Sequence changes in a minibinder against a DUF4367 domain-containing protein from Gammaproteobacteria

Target sequence: MYIFKLESKYRFMPILILLLAMSIISPSTYASSIEQWSTETEIDDFTDEKRVFSYINSETGRKGSFIYVGCFPGKTFELRISTGRYIGDKELYLRNVRYRIDKDEAKATTMSPTNKRFVYSNDKSSNFLYGLMNGSSTVLVELTSYDYDTSKSRFSLKGSTKAVQAVLDACN

Starting binder: MELTDEEIVDKVLDIIFDVDDDDEAFEKVRELLEELLEENPDSDSRAFLEALLQGAEAGNTAFFEAVTLYYFLMIESRR

Predicted complex (target, then binder):
Amino acid sequence: MYIFKLESKYRFMPILILLLAMSIISPSTYASSIEQWSTETEIDDFTDEKRVFSYINSETGRKGSFIYVGCFPGKTFELRISTGRYIGDKELYLRNVRYRIDKDEAKATTMSPTNKRFVYSNDKSSNFLYGLMNGSSTVLVELTSYDYDTSKSRFSLKGSTKAVQAVLDACN
Amino acid sequence: MELTDEEIVDKVLDIIFDVDDDDEAFEKVRELLEELLEENPDSDSRAFLEALLQGAEAGNTAFFEAVTLYYFLMIESRR
């Protein structure tokens, strides 16, 4: 049997292969996972540096919808959001983000765009992030593109407190 | 010009974001991957293309989320 060796640019290839295999073999198990926040932890065998990331997909949102939070080597925190729609590639201009935790009053913020598809933030102290941790049911997120189109996705907050805390703990 | 995993995933993401109908999106992804395999027979990304094609052939919508998450993981590898 030939063993495929992973190089640094392919170090997450086994994770992708596993996710694809799980979706083929056990779709109901994967579907349960996407309605609840998931956390992945990896330790670099040579440096003992932890990488922790947590994410949720939207069951009712357009394909490509997610919220992702991660702590990368060097204590680099990152939050990313996609609604599965383009937000444009004008990277010098912030995007409007509206959000609503559970049935609370809607709030607004701004985030930087990346890759024409996603907004991101490096702020591990934001009100949005603490809303994800303290909410109990759902978050509704609306992104406004550079061309003023809006798109919305709703995400479960099931398991969000533990999932987000794990990332914050790794990044302290 | 060498085909990279990043270019492959970016092309798949464009289909995911452009095509609303899931069955049409899967069809276009399969066509893309088959064309890339044919055009790049000696690519270092051949195993990656084949894994993606197998996932797209299965037709489970979890494929779309898996590809999107893989894109984020590749950004990490550039730090």
């Amino acid at each position: 049997m030939y063993i495929f060796k992973l190089e640094s640019k392919y170090r997450f290839m086994p994770i992708l292969i596993l996710l694809l295999a799980m979706s083929i073999i056990s779709p109901s198990t994967y579907a349960s996972s996407i309605e609840q926040w998931s956390t992945e932890t990896e330790i670099d065998d040579f440096t003992d540096e932890k990488r922790v990331f947590s994410y949720i997909n939207s069951e009712t949102g357009r394909k490509g919808s997610f919220i992702y939070v991660g702590c990368f080597p060097g204590k680099t925190f990152e939050l990313r959001i996609s609604t599965g729609r383009y937000i444009g590639d004008k990277e010098l201009y912030l995007r409007n983000v509206r959000y609503r935790i559970d049935k609370d009053e809607a709030k607004a913020t701004t985030m930087s765009p990346t890759n024409k598809r996603f907004v991101y933030s490096n702020d591990k102290s934001s009100n949005f992030l603490y809303g994800l941790m303290n909410g109990s049911s759902t978050v509704l997120v609306e992104l406004t593109s550079y061309d003023y189109d809006t798109s919305k996705s709703r995400f479960s907050l099931k398991g969000s407190t533990k999932a987000v805390q794990a990332v914050l703990d790794a990044c302290n | 010009m060498e085909l990279t995993d990043e270019e492959i995933v970016d092309k798949v993401l464009d289909i995911i974001f452009d095509v609303d109908d899931d069955d049409e999106a899967f069809e276009k992804v399969r066509e893309l991957l088959e064309e890339l395999l044919e055009e790049n027979p000696d690519s270092d990304s051949r195993a990656f293309l084949e894994a993606l094609l197998q996932g797209a052939e299965a037709g489970n919508t979890a494929f779309f989320e898996a590809v999107t998450l893989y894109y984020f993981l590749m950004i990490e590898s550039r730090r």

No binder was made or assayed; all structures and binding effects are computed predictions.

1. The candidate L13->F/Y71->H was a much poorer predicted binder than the starting design, which remained the baseline. L13, in binder helix 1, had rested against target R117, while Y71, in helix 4, had hydrogen-bonded to target N115 and packed against F118. No reliable complex emerged. A bulkier residue at 13 or a shorter ring at 71 may have spoiled the fit.

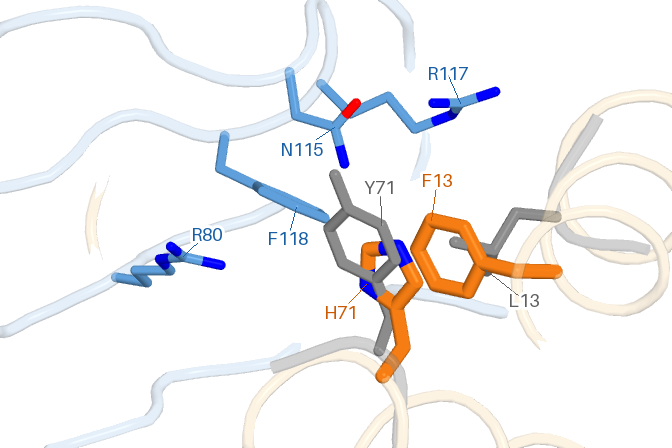
Binder changes L13->F/Y71->H beside target R80, N115, R117 and F118, with old side chains gray, new ones orange and target residues blue. The close-ups each come from a single predicted structure, whose polar contacts are dashed; only those that persist from model to model count as bonds in the text.

2. F17->L/D21->N underperformed badly in silico. In helix 1, F17 had lain against target G84, R85, Y86 and R117, whereas the binder's loop residue D21 only grazed target K63. The candidate could not be placed with confidence, more plausibly because it lost the broad aromatic face at 17.

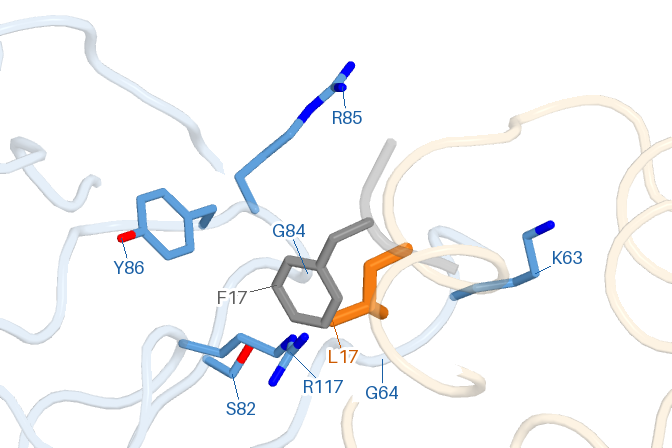
Binder F17->L near target K63, G64, S82, G84, R85, Y86 and R117.

3. With D18->N/F48->Y, the modelled interaction became far weaker. D18, in helix 1, had hydrogen-bonded to target Y86; F48, in helix 3, had no consistent partner. No dependable pose was found, and the earlier contacts did not explain so large an effect from such conservative changes.

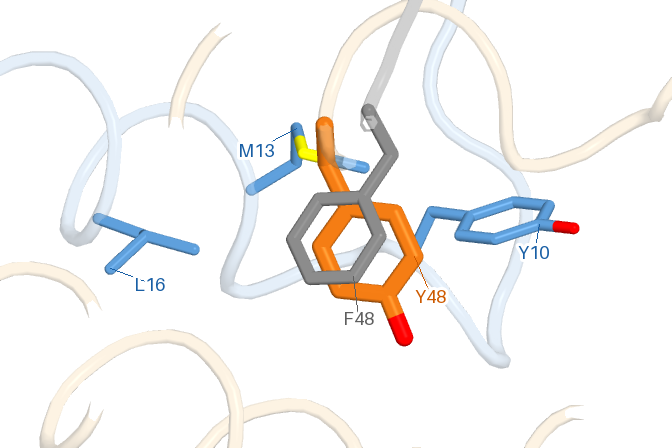
Binder F48->Y, laid onto the earlier pose, near target Y10, M13 and L16.

4. D14->L/S45->E was markedly inferior by the score. D14, in helix 1, had formed salt bridges with target K116 and R117 and a hydrogen bond with Y86, while binder loop residue S45 had no steady contact. The binding mode became uncertain, probably because leucine could not satisfy that basic, polar pocket.

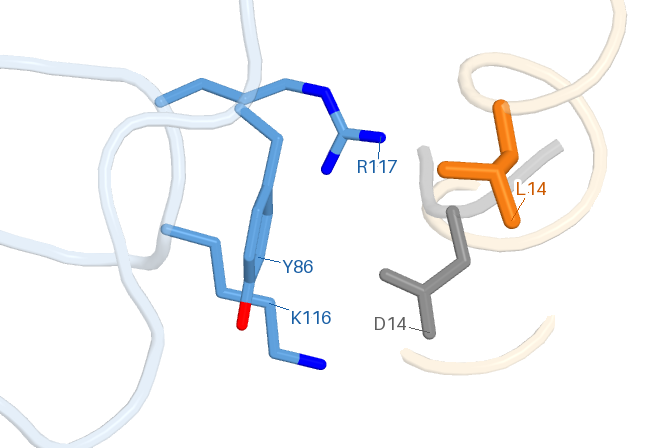
Binder D14->L near target Y86, K116 and R117.

5. F64->L/A66->V, both in helix 4, gave a much poorer predicted binder. L64 kept the packing on target K63, and V66 pressed against target L19, L20 and Y30, where alanine had made only glancing contact. However, binder F72 lost target R80, and binder E76 lost target F72, suggesting that the helix had been nudged out of position.

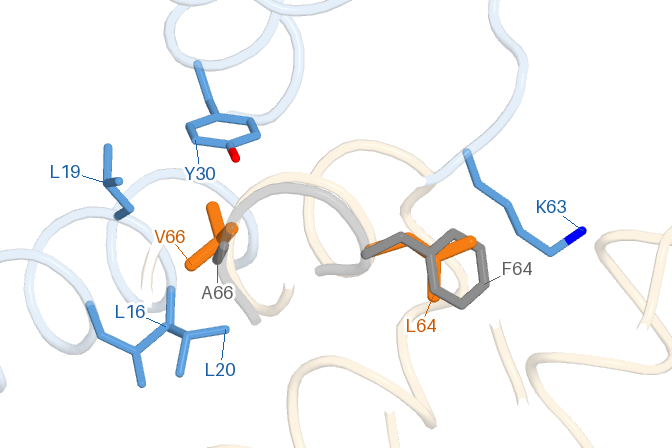
Binder F64->L/A66->V with target L16, L19, L20, Y30 and K63.

6. L69->I/L73->K, also in helix 4, outperformed the baseline in silico and replaced it. I69 retained contact with target Y55 but not target Y68. Where leucine had packed on target F53, K73 formed a salt bridge with target E40. Charge pairing on this acidic part of the target's sheet was the likely benefit, although the changes were not separated.

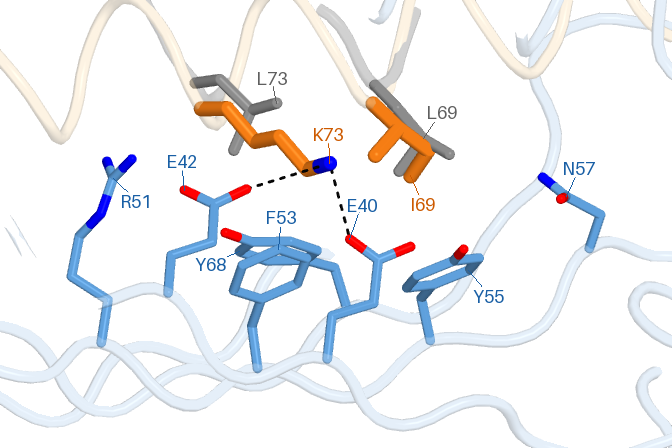
Binder L69->I/L73->K with target E40, E42, R51, F53, Y55, N57 and Y68.

7. The modelled interaction weakened with V19->W/A62->F, and neither was kept. The binder's loop residue 19 held its backbone hydrogen bonds to target R62 and K63, but tryptophan added no contact. F62, in helix 4, reached beyond target Y30 to L18, M22 and I34, while binder D18 stopped packing on target Y86. The added hydrophobic contact evidently brought no net benefit.

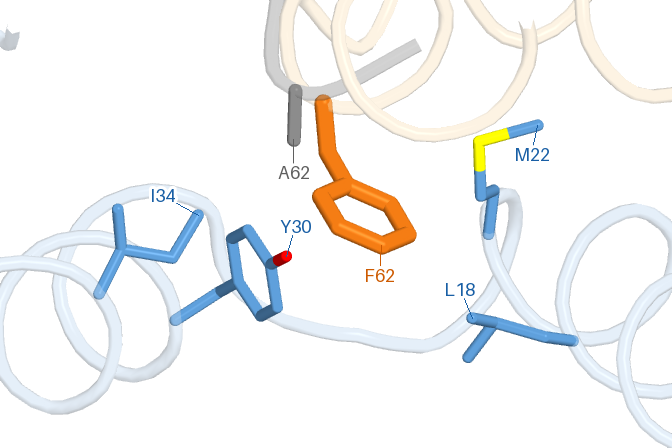
Binder A62->F with target L18, M22, Y30 and I34.

8. I16->W/F72->I proved far inferior by the score. I16, in helix 1, had packed on target K63, and F72, in helix 4, had sat among target F66, Y68, R80 and F118. No trustworthy pose resulted. Isoleucine may have underfilled that largely aromatic site, or tryptophan may have crowded position 16.

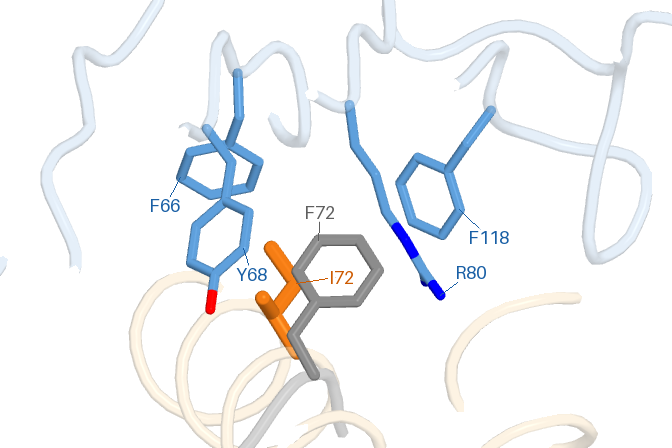
Binder F72->I near target F66, Y68, R80 and F118.

9. F48->L/E57->K/E65->D/T68->I was a better predicted binder and became the baseline. In helix 3, L48 touched target L16 as phenylalanine had in the preceding baseline, and position 57 still had no steady partner. In helix 4, the shorter D65 gained a hydrogen bond to target N57 and contact with F66, while I68 extended its packing from target F66 to G64. Binder I69 also reached target F66 as binder F72 left it. A closer fit around that ring may explain the gain.

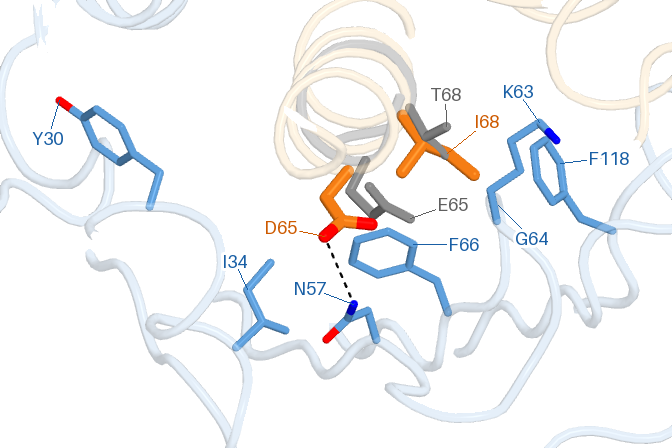
Binder E65->D/T68->I with target Y30, I34, N57, K63, G64, F66 and F118.

10. D65->S/I75->L left the modelled interaction essentially unchanged, and the baseline stood. In helix 4, S65 preserved the hydrogen bond to target N57 and the packing on F66, so a negative charge appeared dispensable there. L75 only brushed target R80, against which isoleucine had packed.

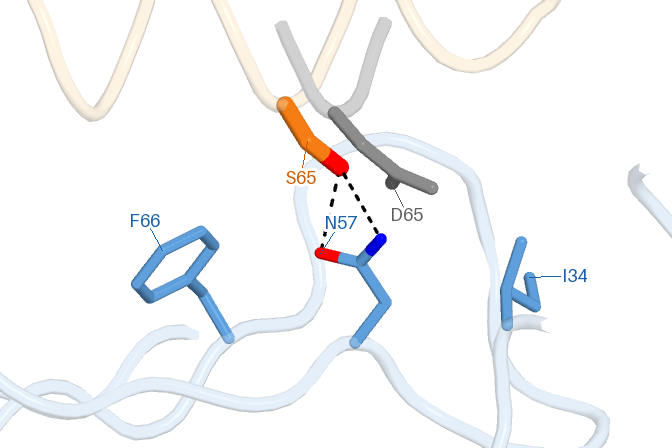
Binder D65->S with target I34, N57 and F66.

11. I75->T/R79->Y was superior by the score and was carried forward. The hydroxyl of T75 allowed a hydrogen bond to target R80 in place of simple packing. At the binder's C-terminus, Y79 settled against target T76, where arginine had no steady partner in the baseline. Binder D10 also gained a hydrogen bond to target N115. Either change could have contributed.

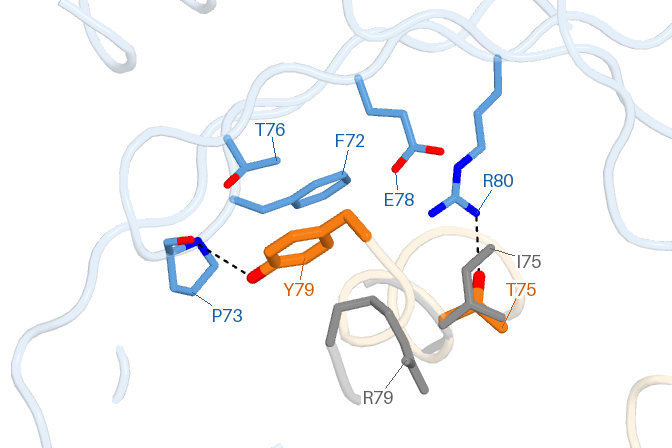
Binder I75->T/R79->Y, with the old binder laid onto the new pose, near target F72, P73, T76, E78 and R80.

12. I16->R/G55->D/F72->Y/E76->D underperformed severely in silico. R16 brought a positive charge close to target K63, and the shorter D76, in the binder's tail, lost the salt bridge to target R51 and the packing on target F72. Y72 kept the contacts of phenylalanine and added target F66, while position 55 in helix 3 still had no stable partner. The pose shifted, placing binder R78 near target R51. Repulsion and the missing salt bridge were plausible causes.

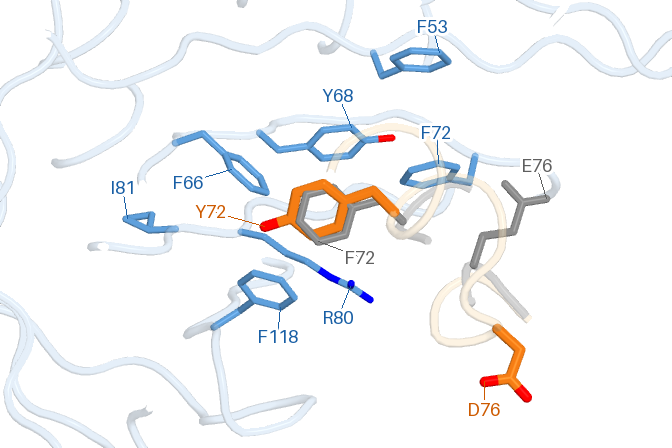
Binder F72->Y/E76->D with target F53, F66, Y68, F72, R80, I81 and F118.

13. I68->T/E76->R made the modelled interaction much weaker. The smaller, polar T68 retained target F66 but lost G64 and F118. R76 still packed on target F72 but could not pair with target R51. Binder D5 and D44 also lost target K9, and binder D10 its hydrogen bond to target N115. The result again suggested a need for glutamate at 76, though the reversion at 68 may have shared the cost.

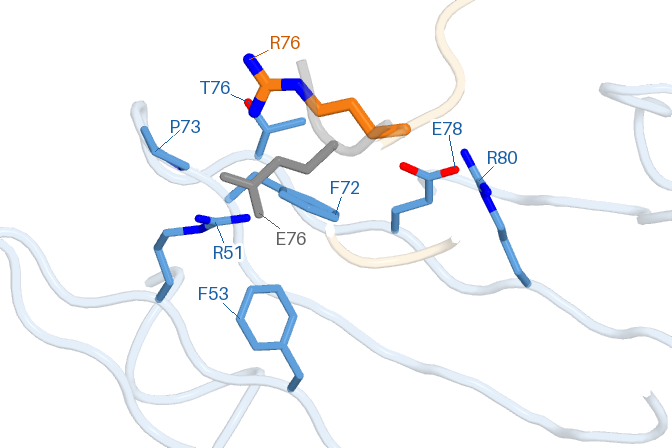
Binder E76->R with target R51, F53, F72, P73, T76, E78 and R80.

14. D14->Y/D44->R/A51->L/F64->H yielded a far poorer predicted binder. D14 had paired with target K116 and R117, the loop backbone at D44 had bonded to target K9, A51 in helix 3 had touched target L19, and F64 had packed on target K63. No confident placement was obtained. As with leucine earlier, removing the charge at 14 was a likely contributor.

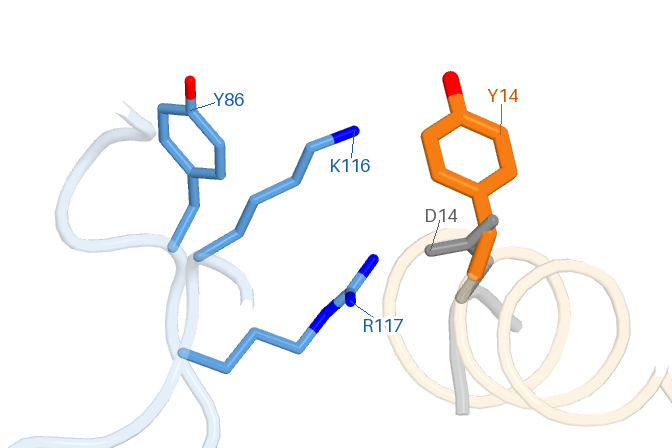
Binder D14->Y near target Y86, K116 and R117.

15. L52->M/F64->Y/D65->P/V67->A was inferior by the score and was dropped. M52, in helix 3, barely reached target L19, Y64 remained on target K63, and position 67 had no steady contact before or after. P65 packed on target Y30 and F66 but lost the hydrogen bond to N57. Binder I16 and V19 lost their backbone bonds to target R62, and new contacts from binder F17 and N60 apparently did not compensate.

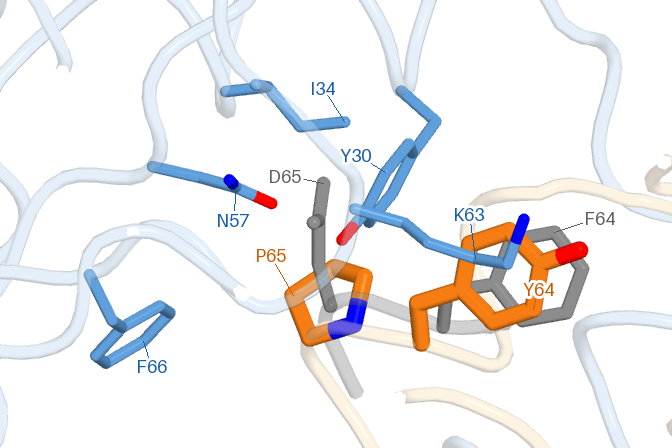
Binder F64->Y/D65->P with target Y30, I34, N57, K63 and F66.

16. D65->P/K73->A underperformed the baseline in silico and was not adopted. P65 touched target I34 and F66, again without bonding to N57. A73 contacted target F12 but gave up the salt bridges to target E40 and E42 and the packing on F53. These polar losses probably outweighed scattered packing gains elsewhere.

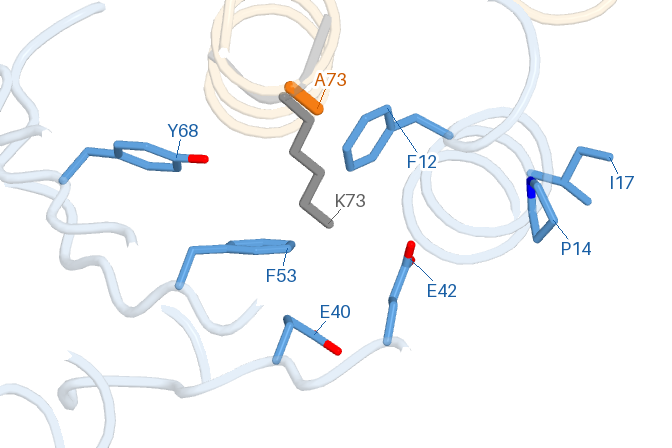
Binder K73->A with target F12, P14, I17, E40, E42, F53 and Y68.

The best design was candidate 11, a far better predicted binder than the start, with a confidently modelled interface. It carried F48->L/E57->K/E65->D/T68->I/L69->I/L73->K/I75->T/R79->Y.

Final binder: MELTDEEIVDKVLDIIFDVDDDDEAFEKVRELLEELLEENPDSDSRALLEALLQGAKAGNTAFFDAVIIYYFKMTESRY

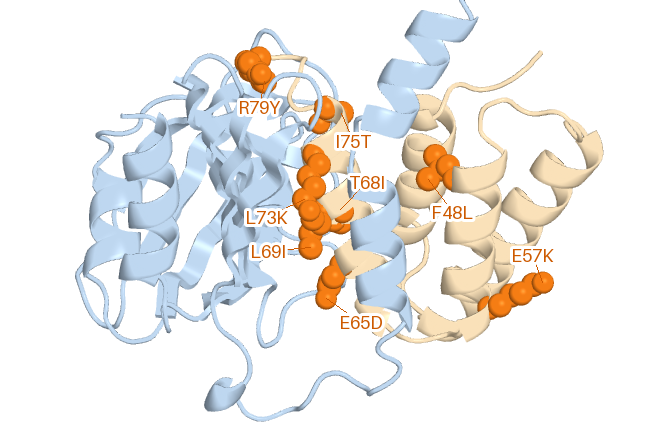
The final complex, with the target pale blue, the binder pale orange and side chains differing from the start as orange spheres.

Because changes always came in groups, individual preferences remained inferences. Along binder helix 1 and the residues just after it, the predictions favored acids facing the target's basic loops: D10 and D14 toward target R117 and K116, and D20 and D22 toward target R62, R85 and K63. They also favored keeping binder L13, I16, aromatic F17 and hydrogen-bonding D18.

Along helix 4 and the tail, they favored hydrophobic binder residues I68, I69 and F72 over the target's aromatic sheet surface, with F64 and Y71 retained. Around these, the preferred binder residues were a small hydrogen-bonding side chain at 65 for target N57, lysine at 73 for target E40 and E42, threonine at 75 for target R80, glutamate at 76 for target R51, and tyrosine at 79 against target T76. The predictions argued against removing the acid at binder position 14, placing arginine at 16 or 76, introducing proline at 65, or adding bulk at 62 or 66.